The target is the bifunctional enzyme CysN/CysC of Paraburkholderia ultramafica, possibly a single domain of it. The site is formed mainly by strands, with neighbouring loops and a short helical stretch.

Target sequence: MLREAAPEPAKKLEADLCWFDDTPLSTQRKYLLRQTTNTVIARIGAIKQVLDVHTLSHATDRHDLTMNDIGRVSLTLQKPIVADAYDSHPGTGAFVLIDEATHHTVAAGMIREFSA

Starting binder, 73 residues: SRLEAIRRIYERYKEAVERGELDPEEFNRLVRDFIEEVQRELGRDLSPEERIELARAAFGLIELFRRLRARRR

Predicted complex (target, then binder):
Amino acid sequence: MLREAAPEPAKKLEADLCWFDDTPLSTQRKYLLRQTTNTVIARIGAIKQVLDVHTLSHATDRHDLTMNDIGRVSLTLQKPIVADAYDSHPGTGAFVLIDEATHHTVAAGMIREFSA
Amino acid sequence: SRLEAIRRIYERYKEAVERGELDPEEFNRLVRDFIEEVQRELGRDLSPEERIELARAAFGLIELFRRLRARRR
Repeated sequence: MLREAAPEPAKKLEADLCWFDDTPLSTQRKYLLRQTTNTVIARIGAIKQVLDVHTLSHATDRHDLTMNDIGRVSLTLQKPIVADAYDSHPGTGAFVLIDEATHHTVAAGMIREFSA
Repeated sequence: SRLEAIRRIYERYKEAVERGELDPEEFNRLVRDFIEEVQRELGRDLSPEERIELARAAFGLIELFRRLRARRR
């Protein structure tokens, strides 16, 4: 299919995350998104969906991700990055999030969509 | 290598998913168990590359499960 184009700069994206830190995800914190050799400041805008055995038993809304949770989130970057969706180009579609304050790697993610 | 350990563990869990006998609750537990087994074997100080590989594998199990369920339903 010739619908794929060269990577375009993007500041807003949706990604699937696996959370690895004891400190829950916060939309009020700055994270460093590291993709290949690029590092940019990122904030998490919204949690779109959470996969977690603990949330499947009841109608409970989740507004964070905790250790080993998997979820779909929106991200806003301080500067655009050149990347592709993970399904198109795994090398540039994967990233980690680093807590700016602690420098711990808190998540790994796969880019799924871009938005303006 | 540590990346090879993640891949080795992944293959065992992939086989369990491929057997097609899991309901969603069992599958969610399997994904958690996979992540915990990797962390138990390698520790919690995984490099960024190792964390990406772990996440890639977990998402691979999810996609496989969804595909198998969709094709059988």

The binder initially lays helix 3 across target residues that include F20, I70, V96 and M110, while helix 2 reaches target L51, V53 and N68. All structures and binding outcomes described here come from computation rather than experiment.

## Variant 1: R32F

Binder R32, in helix 2, only grazes target V53. Following R32F, the binder is predicted to bind far more weakly than the starting design. No reliable bound arrangement emerges, and the arginine's marginal contact does not explain so large a loss. The starting design remains the working design.

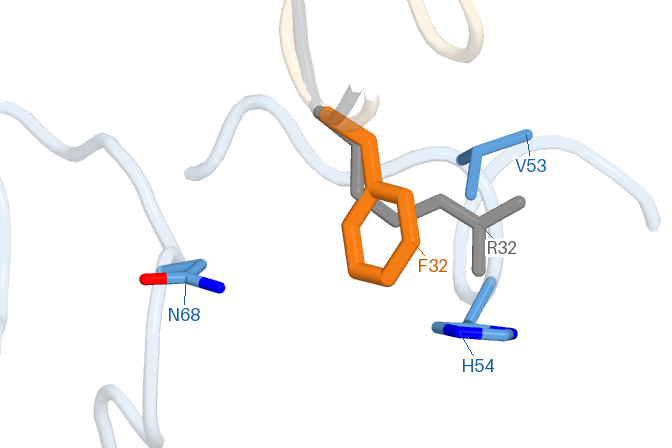
R32F laid onto the earlier design's pose near target V53, H54 and N68, with the old side chain gray, the new one orange and target residues blue. The close-ups each come from a single predicted structure, whose polar contacts are dashed; a bond that most other predictions lack is treated as absent in the text.

## Variant 2: R19N and P48D

Binder R19, in helix 1, has no persistent target contact, and P48, in helix 3, rests on target V96. The pair is predicted to bind more tightly and is carried forward. N19 also stays off the target, whereas D48 keeps the V96 contact and hydrogen-bonds to target T105. Binder F65 replaces N28 against target V53. The new hydrogen bond is a plausible cause, although the swaps are not tested separately.

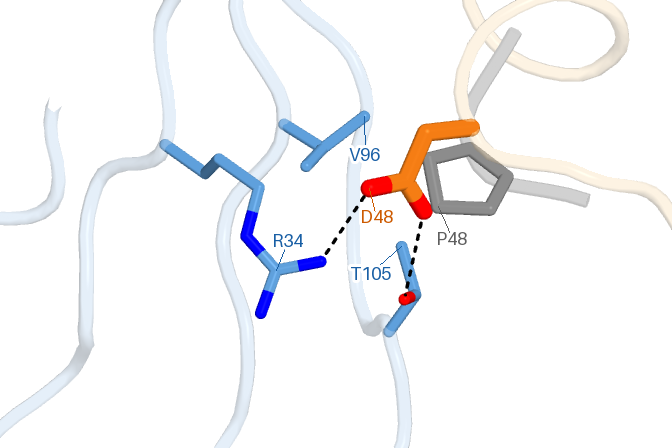
P48D with target R34, V96 and T105.

## Variant 3: E36R, I52E and A55L

Binder E36, in helix 2, brushes target N68. In helix 3, I52 lies against target A94, F95 and V96, and A55 against target A108. The variant is predicted to be a much worse binder and is discarded. It cannot be placed on the target with confidence. Glutamate may bury a charge on a nonpolar patch, and leucine may crowd a space that fits alanine, but no swap can be singled out.

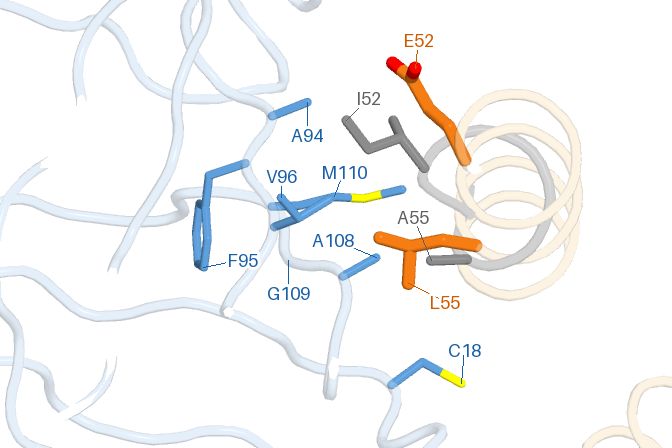
A55L and I52E with target C18, A94, F95, V96 and A108.

## Variant 4: N28Q and A58L

Binder N28, in helix 2, lightly touches target L51, D52 and V53, and A58, in helix 3, just reaches target I70. In this variant, predicted binding is weaker than in the working design, so neither swap is kept. Q28 packs against target V53 and L58 against target C18, while binder F65 leaves V53. Glutamine may displace F65, but the contacts give no clear explanation.

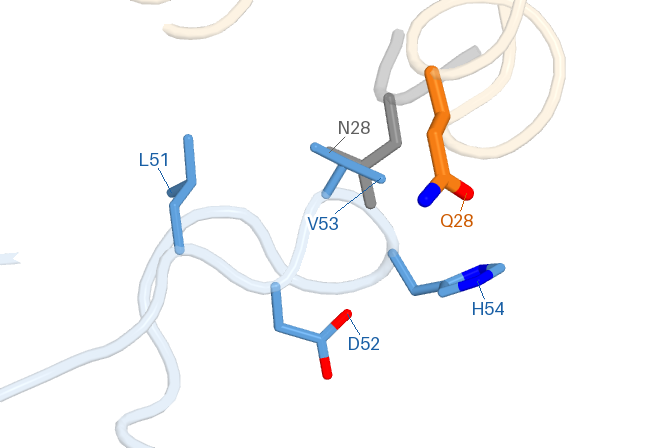
N28Q with target L51, D52, V53 and H54.

## Variant 5: R32E and D48H

Binder R32 skims target D69, and D48 contacts target V96 and hydrogen-bonds to T105. Following these swaps, predicted binding falls sharply, and the working design stands. The model finds no dependable pose. Glutamate could be repelled by target D69, and histidine may not reproduce the aspartate's hydrogen bond; either could be responsible.

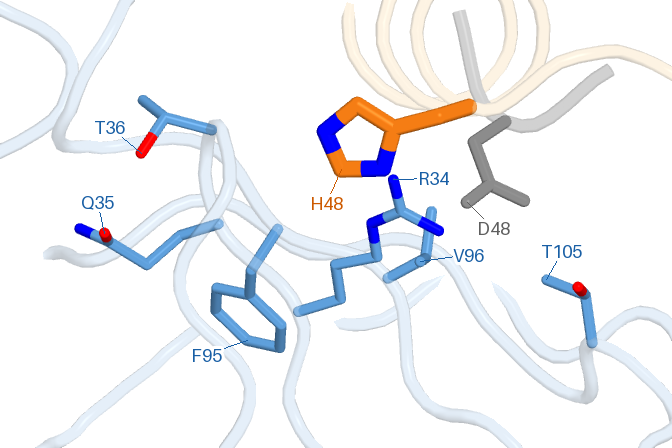
D48H with target R34, V96 and T105.

## Variant 6: D48M

Binder D48, with its contacts to target V96 and T105, is now changed alone. The methionine variant is predicted to bind more loosely and is dropped. M48 spreads over target R34, Q35, T36 and V96 but makes no hydrogen bond to T105. Broader packing apparently cannot replace a carboxylate here, perhaps also because target R34 is positively charged.

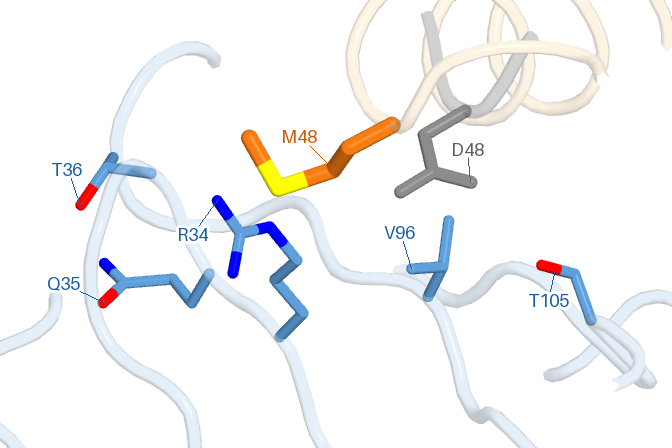
D48M with target R34, Q35, T36, V96 and T105.

## Variant 7: P24S, D48T, R56M and F65Y

Binder P24, in helix 2, and F65, in helix 3, both lean on target V53. Binder D48 contacts target V96 and T105, and R56 hydrogen-bonds to target Y86. This combination is expected to be a much worse binder and is set aside. No convincing complex forms. The swaps remove the charged groups at 48 and 56 and make the surroundings of target V53 more polar, but their effects cannot be separated.

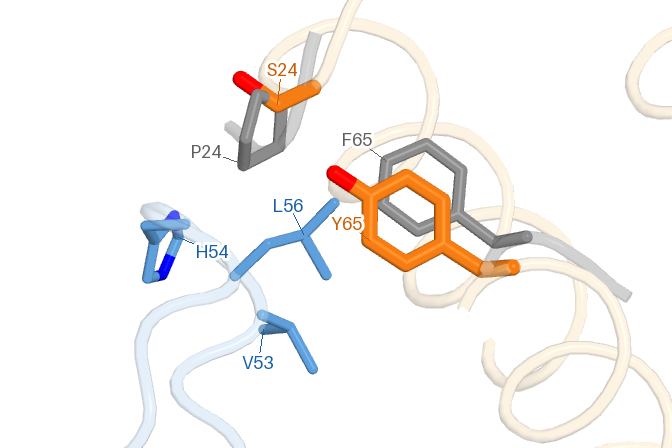
P24S and F65Y with target V53, H54 and L56.

## Variant 8: D48L and F65Y

Binder D48 again starts against target V96 and T105, and F65 against target V53. In this variant, modelled binding is far weaker than in the working design, which is retained. The pose is unresolved. Leucine cannot accept the T105 hydrogen bond, and the tyrosine hydroxyl may be poorly accommodated, though F65Y is never tested alone.

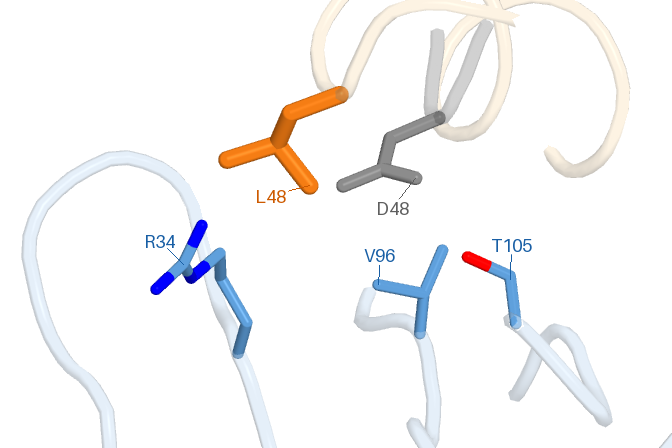
D48L with target R34, V96 and T105.

## Variant 9: D48V

Valine replaces binder D48, the partner of target V96 and T105. Following D48V, the binder is predicted to bind more weakly, so aspartate stays. V48 still touches V96, but the hydrogen bond disappears and binder I52 loses target F95. As with methionine, nonpolar contact alone seems insufficient at this position.

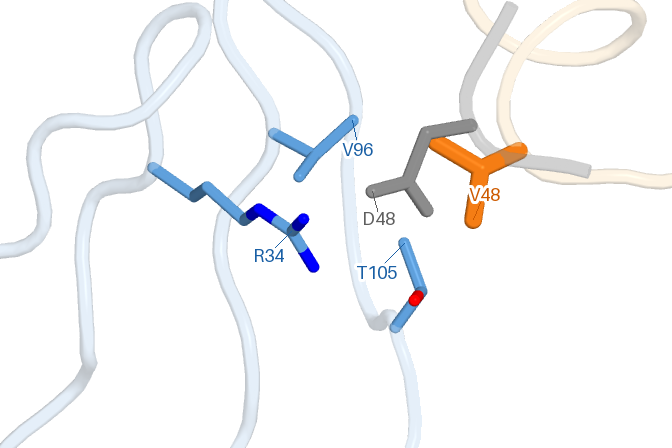
D48V with target R34, V96 and T105.

## Variant 10: R51F and R56D

In helix 3, binder R51 lies along target F20 and T105, and R56 hydrogen-bonds to target Y86. With both swaps, predicted binding is tighter, and this variant becomes the working design. F51 keeps the same partners, and D56 both hydrogen-bonds to and packs against Y86, while binder F65 loses target V53. An aromatic ring may suit F20 better than a flexible, charged arginine does, but D56 could also contribute.

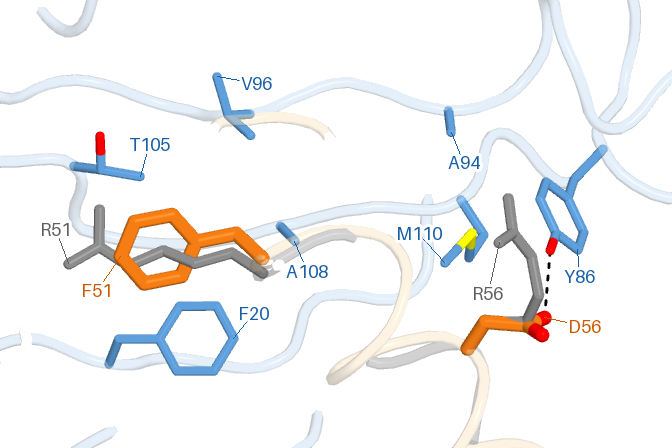
R51F and R56D with target F20, Y86, T105 and M110.

## Variant 11: F51Y

Binder F51 sits against target F20 and T105. F51Y is predicted to be a roughly neutral change and is not adopted. Y51 retains both contacts, suggesting that the ring does the work and the hydroxyl adds little. Binder P24 gains target H54, and binder F27 and F65 gain target V53, without evident benefit.

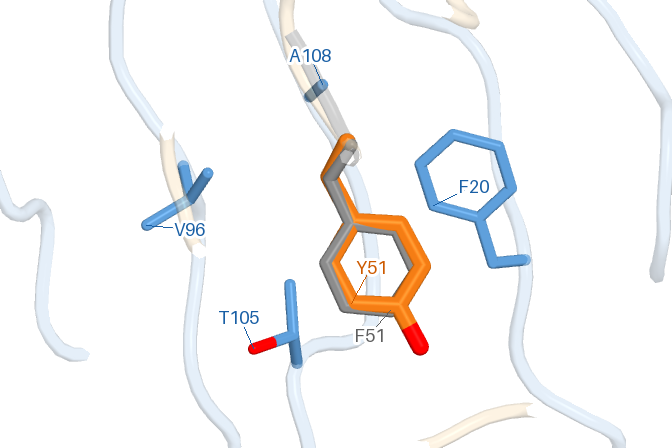
F51Y with target F20, V96, T105 and A108.

## Variant 12: N28G, F51W and F59M

Binder N28 now contacts target D52, and F51 covers target F20 and T105. Binder F59, in helix 3, lies on target D16, L17, I70 and M110. In this variant, computed binding is stronger than in the working design, and all three swaps are kept.

G28 makes a backbone-to-backbone hydrogen bond with target V53, while W51 and M59 retain their predecessors' partners. Binder D56 gains target M110, and binder R44 loses a salt bridge to target D22. A closer backbone approach, a larger ring or the flexibility of methionine could each help.

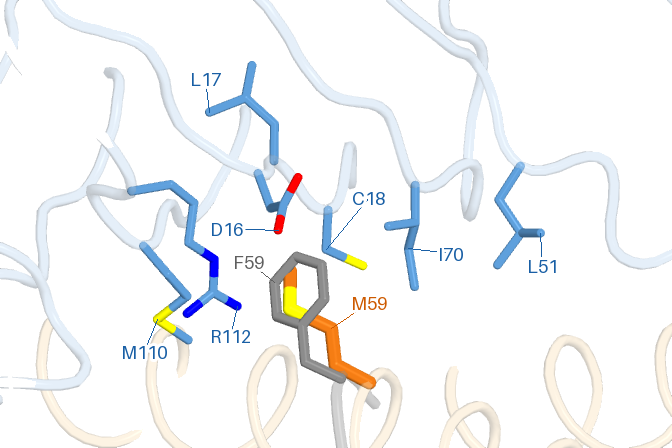
F59M with target D16, L17, I70 and M110.

## Variant 13: I35L

Binder I35, in helix 2, touches target F20 and N68. Following I35L, the binder is predicted to bind more strongly, and the swap is carried forward. L35 contacts target C18 and N68. Binder R32 gains a salt bridge to target D69, and binder Q39 a hydrogen bond to N68. Leucine branches farther from the backbone and favors helices, which may let helix 2 settle into these polar contacts.

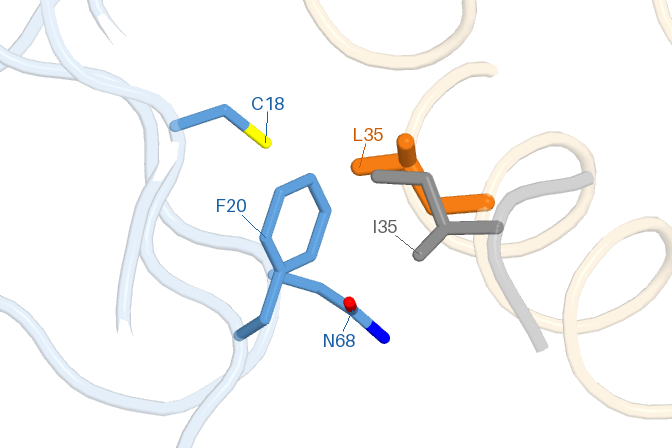
I35L with target C18, F20 and N68.

## Variant 14: G28I, Q39R, A58F and I62N

In helix 2, binder G28 now only grazes target V53, and Q39 hydrogen-bonds to target N68. In helix 3, A58 brushes target I70, and I62 rests on target L51 and I70. The set is predicted to bind more tightly and becomes the working design.

I28 covers target V53 and H54, and F58 covers target C18, N68 and I70. N62 keeps the isoleucine's partners, while R39 only skims target F20 and M67. Binder F27 gains target V53, and binder A55 gains target C18 and F20. The R32 salt bridge, the L35 contact with C18 and a hydrogen bond from binder R44 to the F20 backbone are lost. Filling space at 28 and 58 may outweigh these losses, although neither swap is isolated.

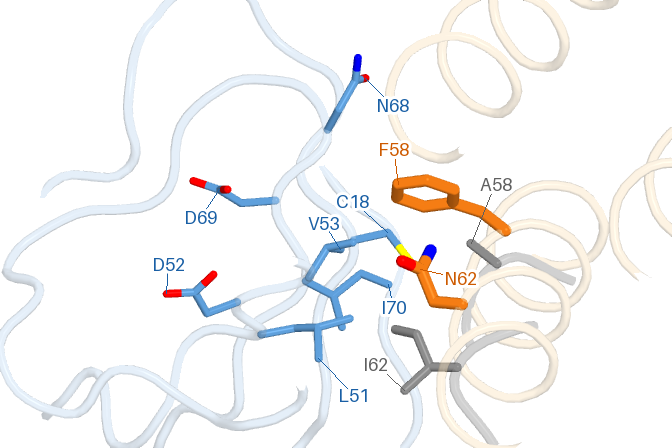
I62N and A58F with target C18, L51, N68 and I70.

## Variant 15: E25D and L35K

In helix 2, binder E25 lightly touches target H54, and L35 lies against target N68. The pair is expected to be roughly neutral for binding and is not kept. D25 hydrogen-bonds to H54 and K35 to N68, and binder D56 gains target M110. However, binder A55 and M59 lose target C18, and binder F58 loses target I70. The polar gains may simply offset the lost packing.

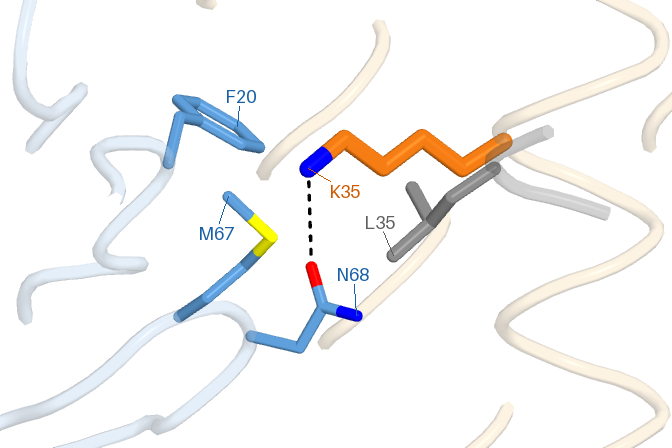
L35K with target F20, M67 and N68.

## Variant 16: W51T and F58K

Binder W51 lies on target F20 and T105, and F58 on target C18, N68 and I70. In this variant, predicted binding is weaker than in the working design, so both aromatics stay. T51 touches target F20 and V96 but not T105. K58 keeps C18 and N68 and hydrogen-bonds to the N68 backbone, but misses I70. Binder L35 loses N68, while D56 gains packing on target Y86. The new contacts probably do not compensate for removing both rings.

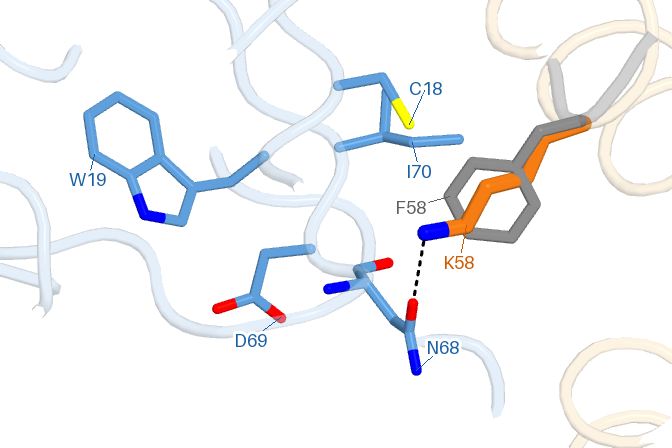
F58K with target C18, N68 and I70.

## The final design

Variant 14 is the best design overall and is predicted to bind far better than the start, with a confidently modelled interface. It carries R19N, N28I, I35L, Q39R, P48D, R51W, R56D, A58F, F59M and I62N.

Final sequence: SRLEAIRRIYERYKEAVENGELDPEEFIRLVRDFLEEVRRELGRDLSDEEWIELADAFMGLNELFRRLRARRR

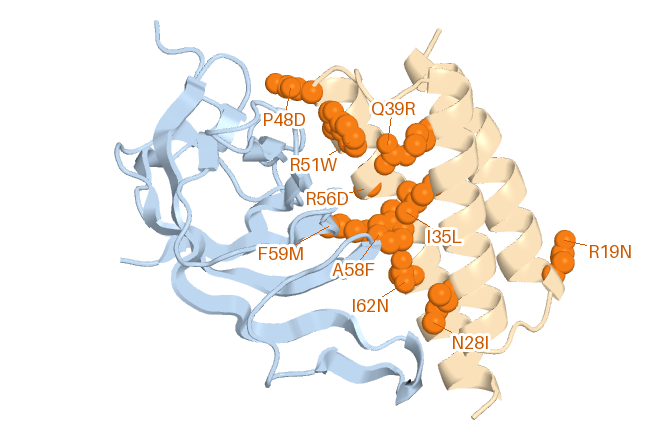
The whole final complex, with the target pale blue, the binder pale orange and side chains that differ from the start as orange spheres.

The predictions favor a largely nonpolar face on binder helix 3. This means an aromatic at 51 against target F20 and T105, isoleucine at 52 on target A94 and F95, and alanine at 55 near target C18 and F20. Phenylalanine at 58 and methionine at 59 cover target C18 and I70. Binder P24, F27, I28 and F65 surround target V53, and leucine is preferred to isoleucine at 35, beside target N68. Many of these preferences rest on combined swaps.

The clearest polar preference is aspartate at binder 48, which in the final model forms a salt bridge with target R34. The predictions argue against methionine or valine there and against phenylalanine at 32. More tentatively, they disfavor a charge at 52, bulk at 55, tyrosine at 65 and giving up the rings at 51 and 58, even in exchange for a hydrogen bond.